# A minibinder at the strands of Cas2

The starting design is an 84-residue minibinder that lies against the β-strands of its target, the bacterial CRISPR-associated endoribonuclease Cas2. All structures and binding effects described here are computed, and none is measured.

Target sequence: MKKWFIISYDIRNEKRLRKVAKLMEGYGQRIQYSVFRLHLNERGLEHLRWKLSKCTTAEDGLLITELCEKCISRLRMRNGENAWPDEPEKWIVL

Starting design: MEFFPITEDEVEEFARENGVIFERRSTGNSKNDVDIGIYRDPDDDEVHLVIIGYDPDGKRTILEVPVPESKIELLNYEPKPVRR

Computed backbone of the complex, before any changes:
């Protein structure tokens, strides 16, 4: 079962920052430069945690929070674009 | 492109009005600057997670979402009181 998450990071090193940003782009969608939304099941989140641990250090900041649909419906973005757009439709071609 | 930054005074005023504690961390790249704050709603078990940063177009924005406090994981963040 997939759940929604927000992950925000504060990486203190430019090389690690680029690695983390690229990693996050493979897992979710950016809503601020250092903030992503992610639609993951438990295994996907565990895999991402493991990969993040390999490219971060103790000086780097990391925030992870799970969001329910009630939380998402009350989410607000000021002075910016819609932070929670609809997911892209999937196309299956056979 | 010019965007309208959120000043330190605006952050302090927001925090005072809402009881928010912010931790500001910088990587030396303003696009990646993120201020994270949490304030509590005394009427329920939720906190309001507030994240101030830059959206993909380079505009400084505030993301606010109420969440159960138990769902928030913070590593190496140090909340700081905001005074005014």
């Amino acid at each position: 079962m997939k759940k929604w998450f927000i992950i925000s990071y504060d990486i203190r090193n430019e090389k690690r920052l680029r690695k983390v940003a690229k990693l996050m782009e493979g897992y979710g969608q950016r809503i601020q430069y250092s903030v992503f939304r992610l639609h993951l099941n438990e295994r996907g989140l565990e895999h991402l945690r493991w990969k993040l641990s390999k490219c971060t250090t103790a000086e780097d900041g990391l925030l992870i929070t799970e969001l329910c649909e009630k939380c998402i419906s009350r989410l607000r973005m000021r002075n910016g674009e819609n932070a929670w757009p609809d997911e892209p439709e999937k196309w299956i071609v056979l | 492109m010019e965007f309208f930054p959120i000043t330190e005074d605006e952050v302090e005023e927001f925090a005072r009005e809402n009881g928010v504690i912010f931790e500001r961390r910088s990587t030396g790249n303003s696009k990646n600057d993120v201020d994270i704050g949490i304030y509590r709603d005394p009427d329920d078990d939720e906190v309001h997670l507030v994240i101030i940063g830059y959206d993909p177009d380079g505009k400084r924005t505030i993301l606010e979402v109420p969440v159960p406090e138990s769902k928030i994981e913070l590593l190496n963040y140090e909340p700081k009181p905001v005074r005014r």

Binder strand 4 forms backbone hydrogen bonds with target Arg76 and Arg78, and strand 5 with target Leu62 and Ile64. Hydrophobic binder side chains cover target Leu63, Leu75 and Met77, while binder loops reach target Asp10 and Tyr33. Each candidate mutates the binder and is compared with the reference, the best design so far.

## The paired strands and the helix

Candidate 1 carries Ile72Glu in strand 5, where isoleucine only grazes target Ile64 and Thr65. Predicted binding is greatly reduced, and no reliable complex emerges. Despite its light contact, this position may be too sheltered for a charge.

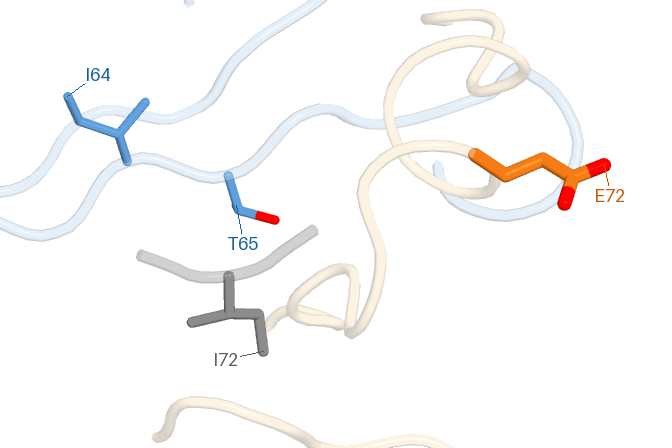
Ile72Glu, overlaid on the reference pose near target Ile64 and Thr65, with the old side chain gray, the new one orange and target residues blue. The close-ups each come from a single predicted structure, whose polar contacts are dashed; the discussion ignores those that don't recur across predictions.

Candidate 2 combines Phe14Leu, Leu49Phe and Glu64Gln. Helical Phe14 has no persistent target contact, Leu49 touches target Leu63, and Glu64 pairs backbones with target Arg76. This is a far poorer predicted binder, with an uncertain placement. Crowding by Phe49 is one possible cause.

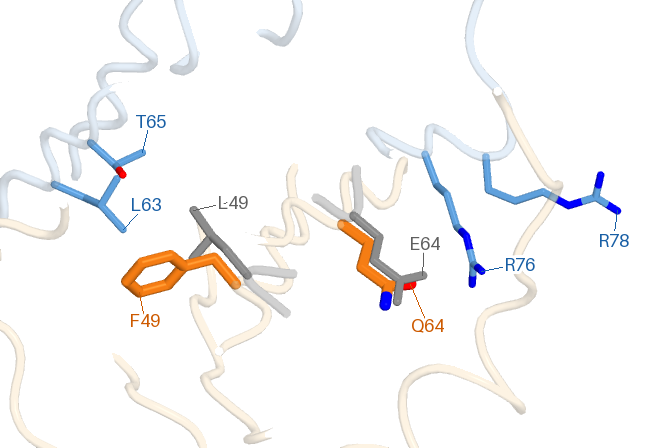
Glu64Gln and Leu49Phe with target Leu63, Thr65, Arg76 and Arg78.

Candidate 3 introduces Arg60Ile in strand 4, at a residue whose backbone bonds to target Asn79. Predicted binding is improved, and this becomes the reference. That bond persists, and binder Ile6 and Phe14 now meet target Arg78, although contacts with target Tyr33 and a bond to Gln32 are lost. Removing a positive charge may ease the approach to Arg78.

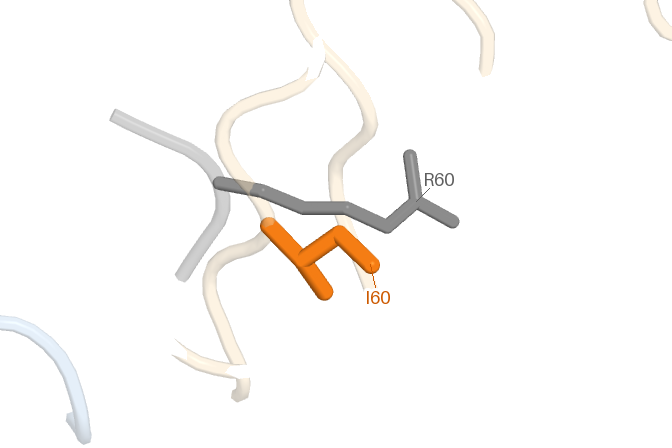
Arg60Ile, with no target residue near enough to draw.

Candidate 4 makes Asn32Phe, Ile60Tyr and Glu73Phe. Asn32 contacts target Tyr33 and Ser34, Ile60 bonds to target Asn79, and Glu73 pairs with target Ile64 while forming a salt bridge to Arg49. The set is computed to be strongly unfavorable. It yields no dependable pose, perhaps partly because phenylalanine cannot form that bridge.

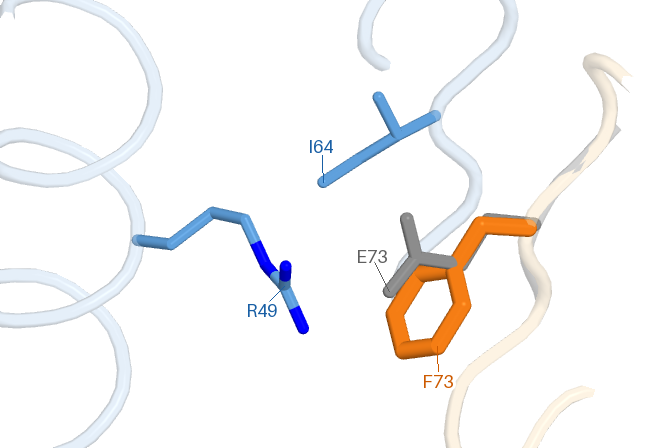
Glu73Phe with target Arg49 and Ile64.

Candidate 5 places Glu10Ile and Glu17Arg in the helix and Asp41Thr in a loop, all at sites without lasting target contact. It is a better predicted binder and replaces the reference. The new residues also stay clear of the target, so contacts do not explain the gain.

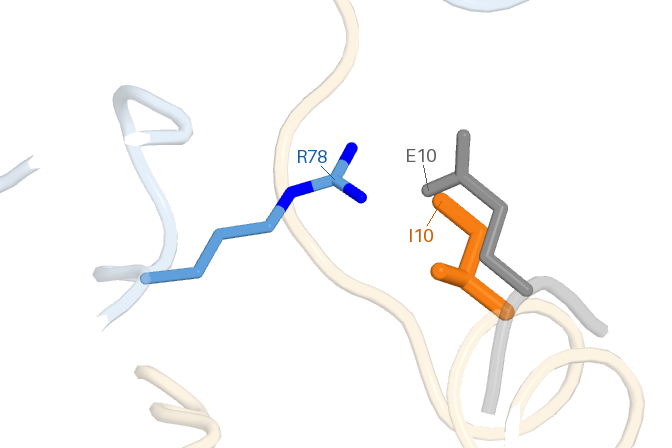
Glu10Ile with target Arg78.

## The hydrophobic center and its borders

Candidate 6 carries Ile51Val, Leu63Phe and Val67Leu. Ile51 rests on target Leu63, binder Leu63 on target Ile6, Leu75 and Met77, and Val67 on target Cys71. Predicted binding is reduced. Val51 makes only faint contact, Phe63 turns toward target Ile31, Gln32 and Val35, and Leu67 moves to target Thr65. Shape appears to matter here as well as hydrophobicity.

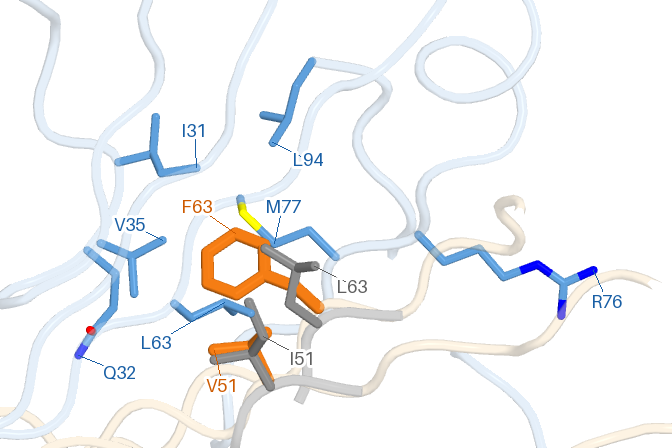
Leu63Phe and Ile51Val with target Ile31, Gln32, Val35, Leu63 and Met77.

Candidate 7 combines Leu49Met, Lys71Glu and Glu73Phe. Leu49 touches target Leu63 and Thr65, while Lys71 and Glu73 form salt bridges with target Glu66 and Arg49, respectively. The mutations are predicted to weaken binding severely, leaving the pose unresolved. Removing both bridging charges and placing an acid near Glu66 probably contribute.

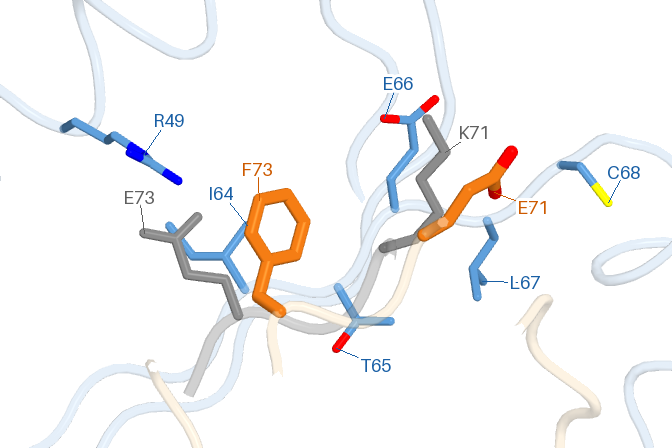
Lys71Glu and Glu73Phe with target Arg49, Ile64 and Glu66.

Candidate 8 has the single mutation Tyr77Gln, replacing a strand 6 ring that lies on target Gly61 and Leu62. Predicted binding is sharply reduced. Glutamine touches target Ala58 instead, and binder Ile51 loses target Leu63. The broad aromatic face likely anchors this end of the interface.

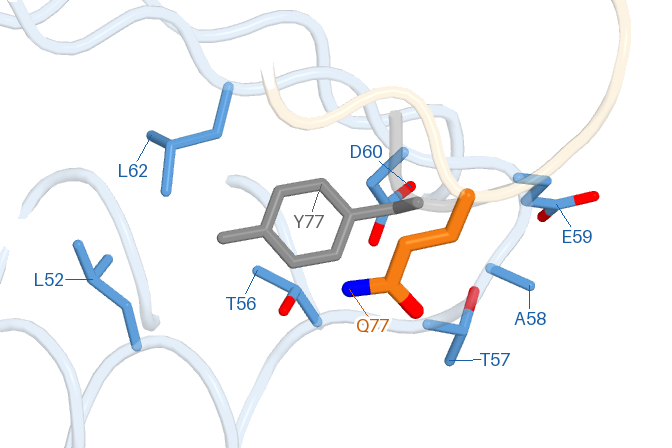
Tyr77Gln with target Ala58, Asp60 and Leu62.

Candidate 9 makes Ile51Met, Leu63Arg and Leu75Glu. The original residues cover, in turn, target Leu63, the target patch of Ile6, Leu75 and Met77, and target Leu62. The result is a much poorer predicted binder that cannot be placed with confidence. Burying two charges against nonpolar surfaces is a plausible cause.

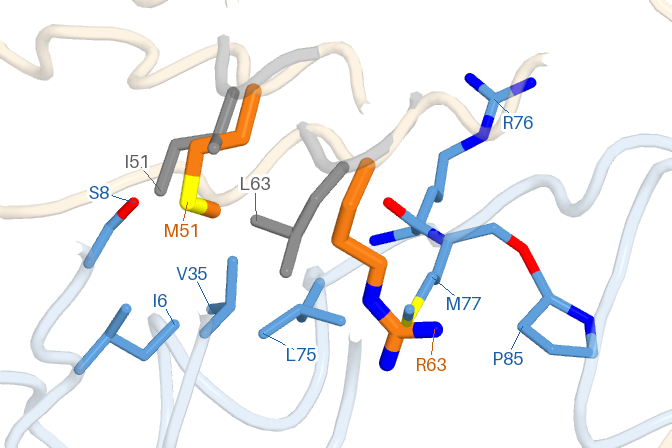
Leu63Arg and Ile51Met, overlaid on the reference pose near target Ile6, Val35, Leu75 and Met77.

Candidate 10 tests His48Leu, at a strand 3 position with no regular target partner. Predicted binding is essentially unchanged, and the reference stays. Leucine finds no partner either. The binder shifts and its Val65 leaves target Leu67 and Cys71, apparently at little net cost.

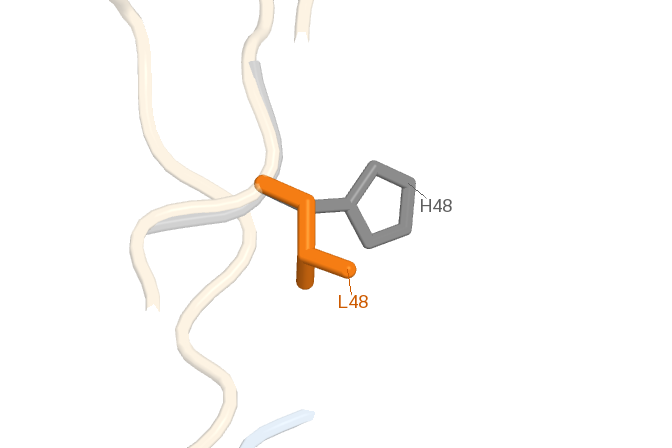
His48Leu, with no target residue close enough to show.

Candidate 11 joins Glu23Ala and Arg24Val in strand 1 with Tyr77Phe. Glu23 lacks a stable contact, Arg24 touches target Gly61, and Tyr77 covers target Gly61 and Leu62. The combination is computed to be unfavorable. Phe77 keeps the ring's contacts, while Val24 disengages and binder Ser26 and Asp33 reach target Asp10. The cost could lie in the missing arginine, glutamate or tyrosine hydroxyl.

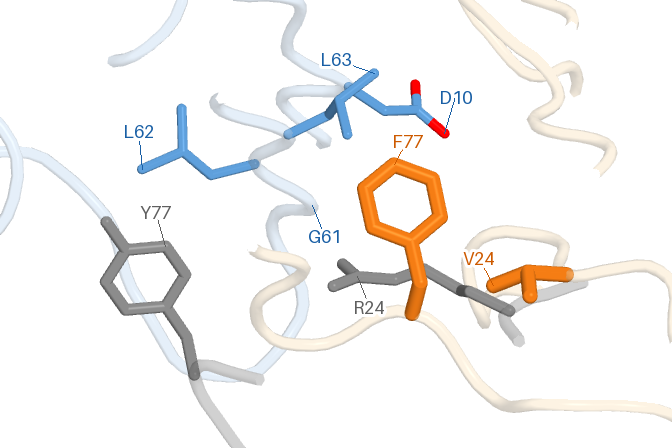
Tyr77Phe and Arg24Val near target Asp10, Gly61 and Leu62, with the reference overlaid on the new pose.

Candidate 12 carries Lys59Gly, Leu74Arg and Pro79Ile. Of the original residues, only Leu74 in strand 5 consistently meets the target, at Leu63. Predicted binding is greatly reduced. Binder Arg74 merely brushes target Leu62, the pose moves, and binder Lys71 loses its bond to target Thr65. A charge probably suits this nonpolar site poorly, though the other mutations may disturb the backbone.

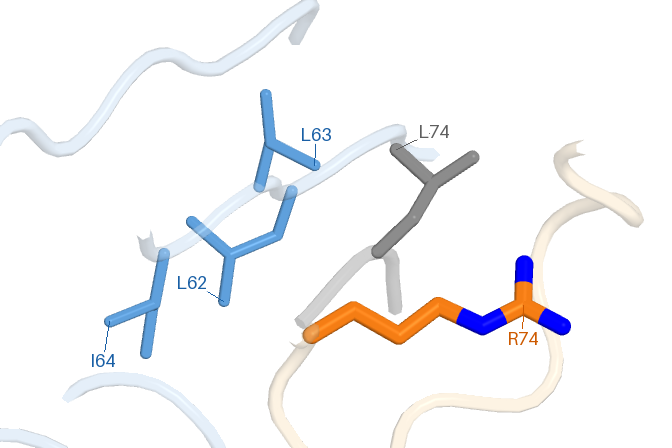
Leu74Arg with target Leu62, Leu63 and Ile64.

## The Asp10 region of the target and the strand edges

Candidate 13 combines the loop mutations Ser26Asp and Asn32Pro with Arg40Pro in strand 2. Asn32 skims target Asp10, and the other two make no sustained contact. The set is predicted to strengthen binding and becomes the reference. The mutated sites gain no contacts, but binder Arg24 now lies against target Arg12 and Asp60, and binder Asp33 against target Asp10. Proline may stiffen the loop in a useful conformation.

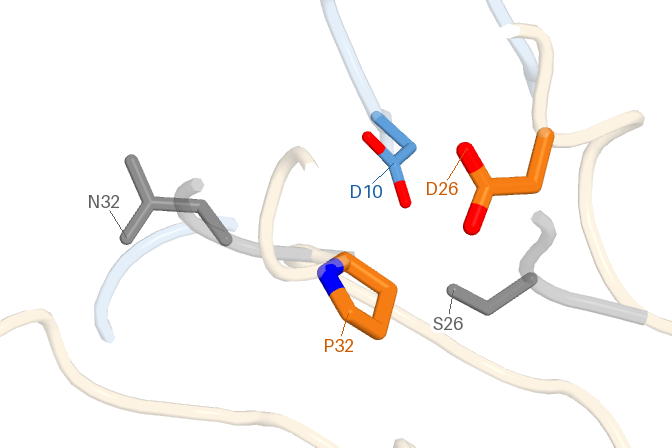
Asn32Pro and Ser26Asp near target Asp10, with the previous reference overlaid on the new pose.

Candidate 14 makes Phe14His, Ile62Lys and Pro66Leu. Phe14 has no consistent partner in this reference, Ile62 pairs backbones with target Arg78, and Pro66 rests on target Arg74. It is a poorer predicted binder. Lys62 keeps the pairing but sits near target Arg76, Leu66 makes only glancing contacts, and binder Glu46 loses its salt bridge to target Arg74. Repulsion and looser packing may both contribute.

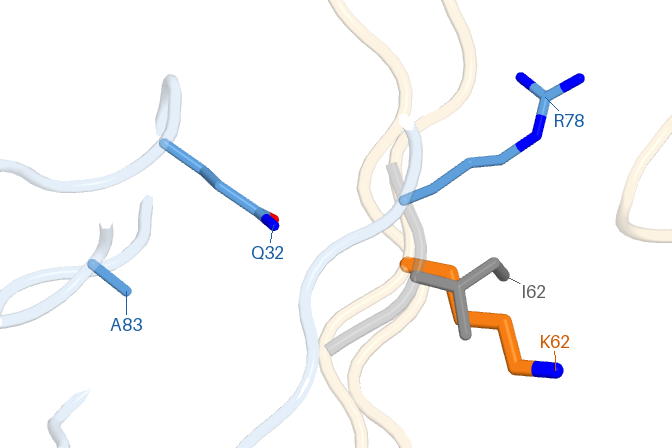
Ile62Lys with target Gln32, Arg78 and Ala83.

Candidate 15 carries Asp33Arg, Gly53Thr and Thr61Ser. Asp33 contacts target Asp10 despite their like charges, Gly53 grazes target Gln32, and Thr61 touches target Gln32 and Met77. Predicted binding is about the same, so the reference is kept. Thr53 and Ser61 bond to target Gln32, but Arg33 makes little contact and binder Arg24 loses its packing against target Asp10, Arg12 and Asp60. Gains and losses may cancel.

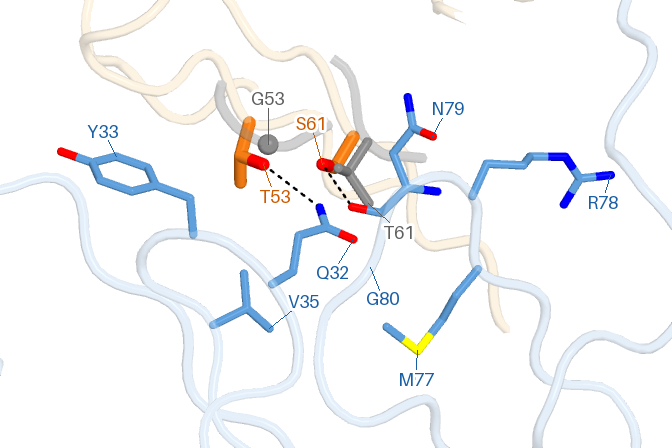
Thr61Ser and Gly53Thr with target Gln32, Tyr33, Met77 and Asn79.

Candidate 16 combines Val34Leu, Pro66Trp and Leu75Thr. Val34 contacts target Ser8 and Asp10, Pro66 touches target Arg74, and binder Leu75 both pairs with and covers target Leu62. The set is computed to be highly unfavorable. Leu34 moves to target Tyr9, Trp66 spans target Arg74 and Arg76, and Thr75 keeps only the backbone bond. Lost packing at Leu62 and a broken salt bridge between binder Arg24 and target Asp10 are likely contributors.

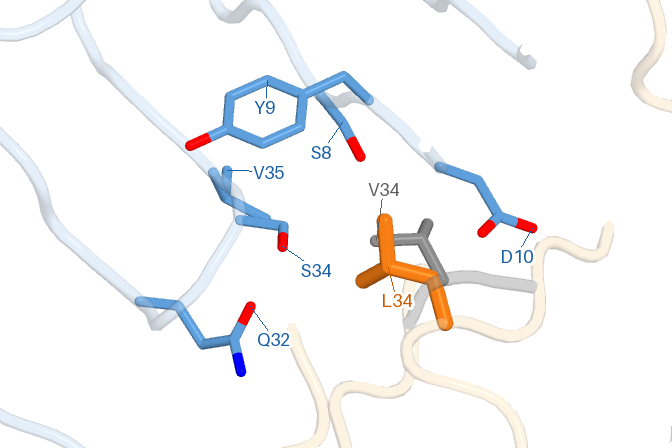
Val34Leu with target Ser8, Tyr9 and Asp10.

## The whole interface

Candidate 13 is the best design overall and a far better predicted binder than the start. It carries Glu10Ile, Glu17Arg, Ser26Asp, Asn32Pro, Arg40Pro, Asp41Thr and Arg60Ile.

Final design: MEFFPITEDIVEEFARRNGVIFERRDTGNSKPDVDIGIYPTPDDDEVHLVIIGYDPDGKITILEVPVPESKIELLNYEPKPVRR

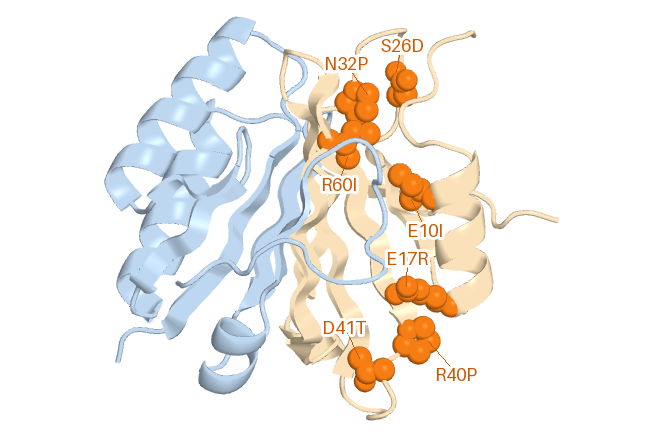
The final complex, with the target pale blue, the binder pale orange and side chains that differ from the start as orange spheres.

The predictions favor a binder that pairs with two target strands, through binder positions 62 and 64 and positions 73 and 75. Between them they favor well-fitted aliphatic side chains at binder positions 49, 51, 63, 74 and 75. At the rim they favor retaining the salt bridges of binder Arg24, Glu46, Lys71 and Glu73 with target Asp10, Arg74, Glu66 and Arg49, respectively. Most of this rests on combined mutations. Single mutations support isoleucine over glutamate at binder position 72, aromatic tyrosine over glutamine at 77, and isoleucine over arginine at 60.

The predictions disfavor charged or bulkier residues in the hydrophobic center, and added positive charge near target Arg76. The predicted gains come from changing side chains that have little direct target contact, while leaving the central ones intact.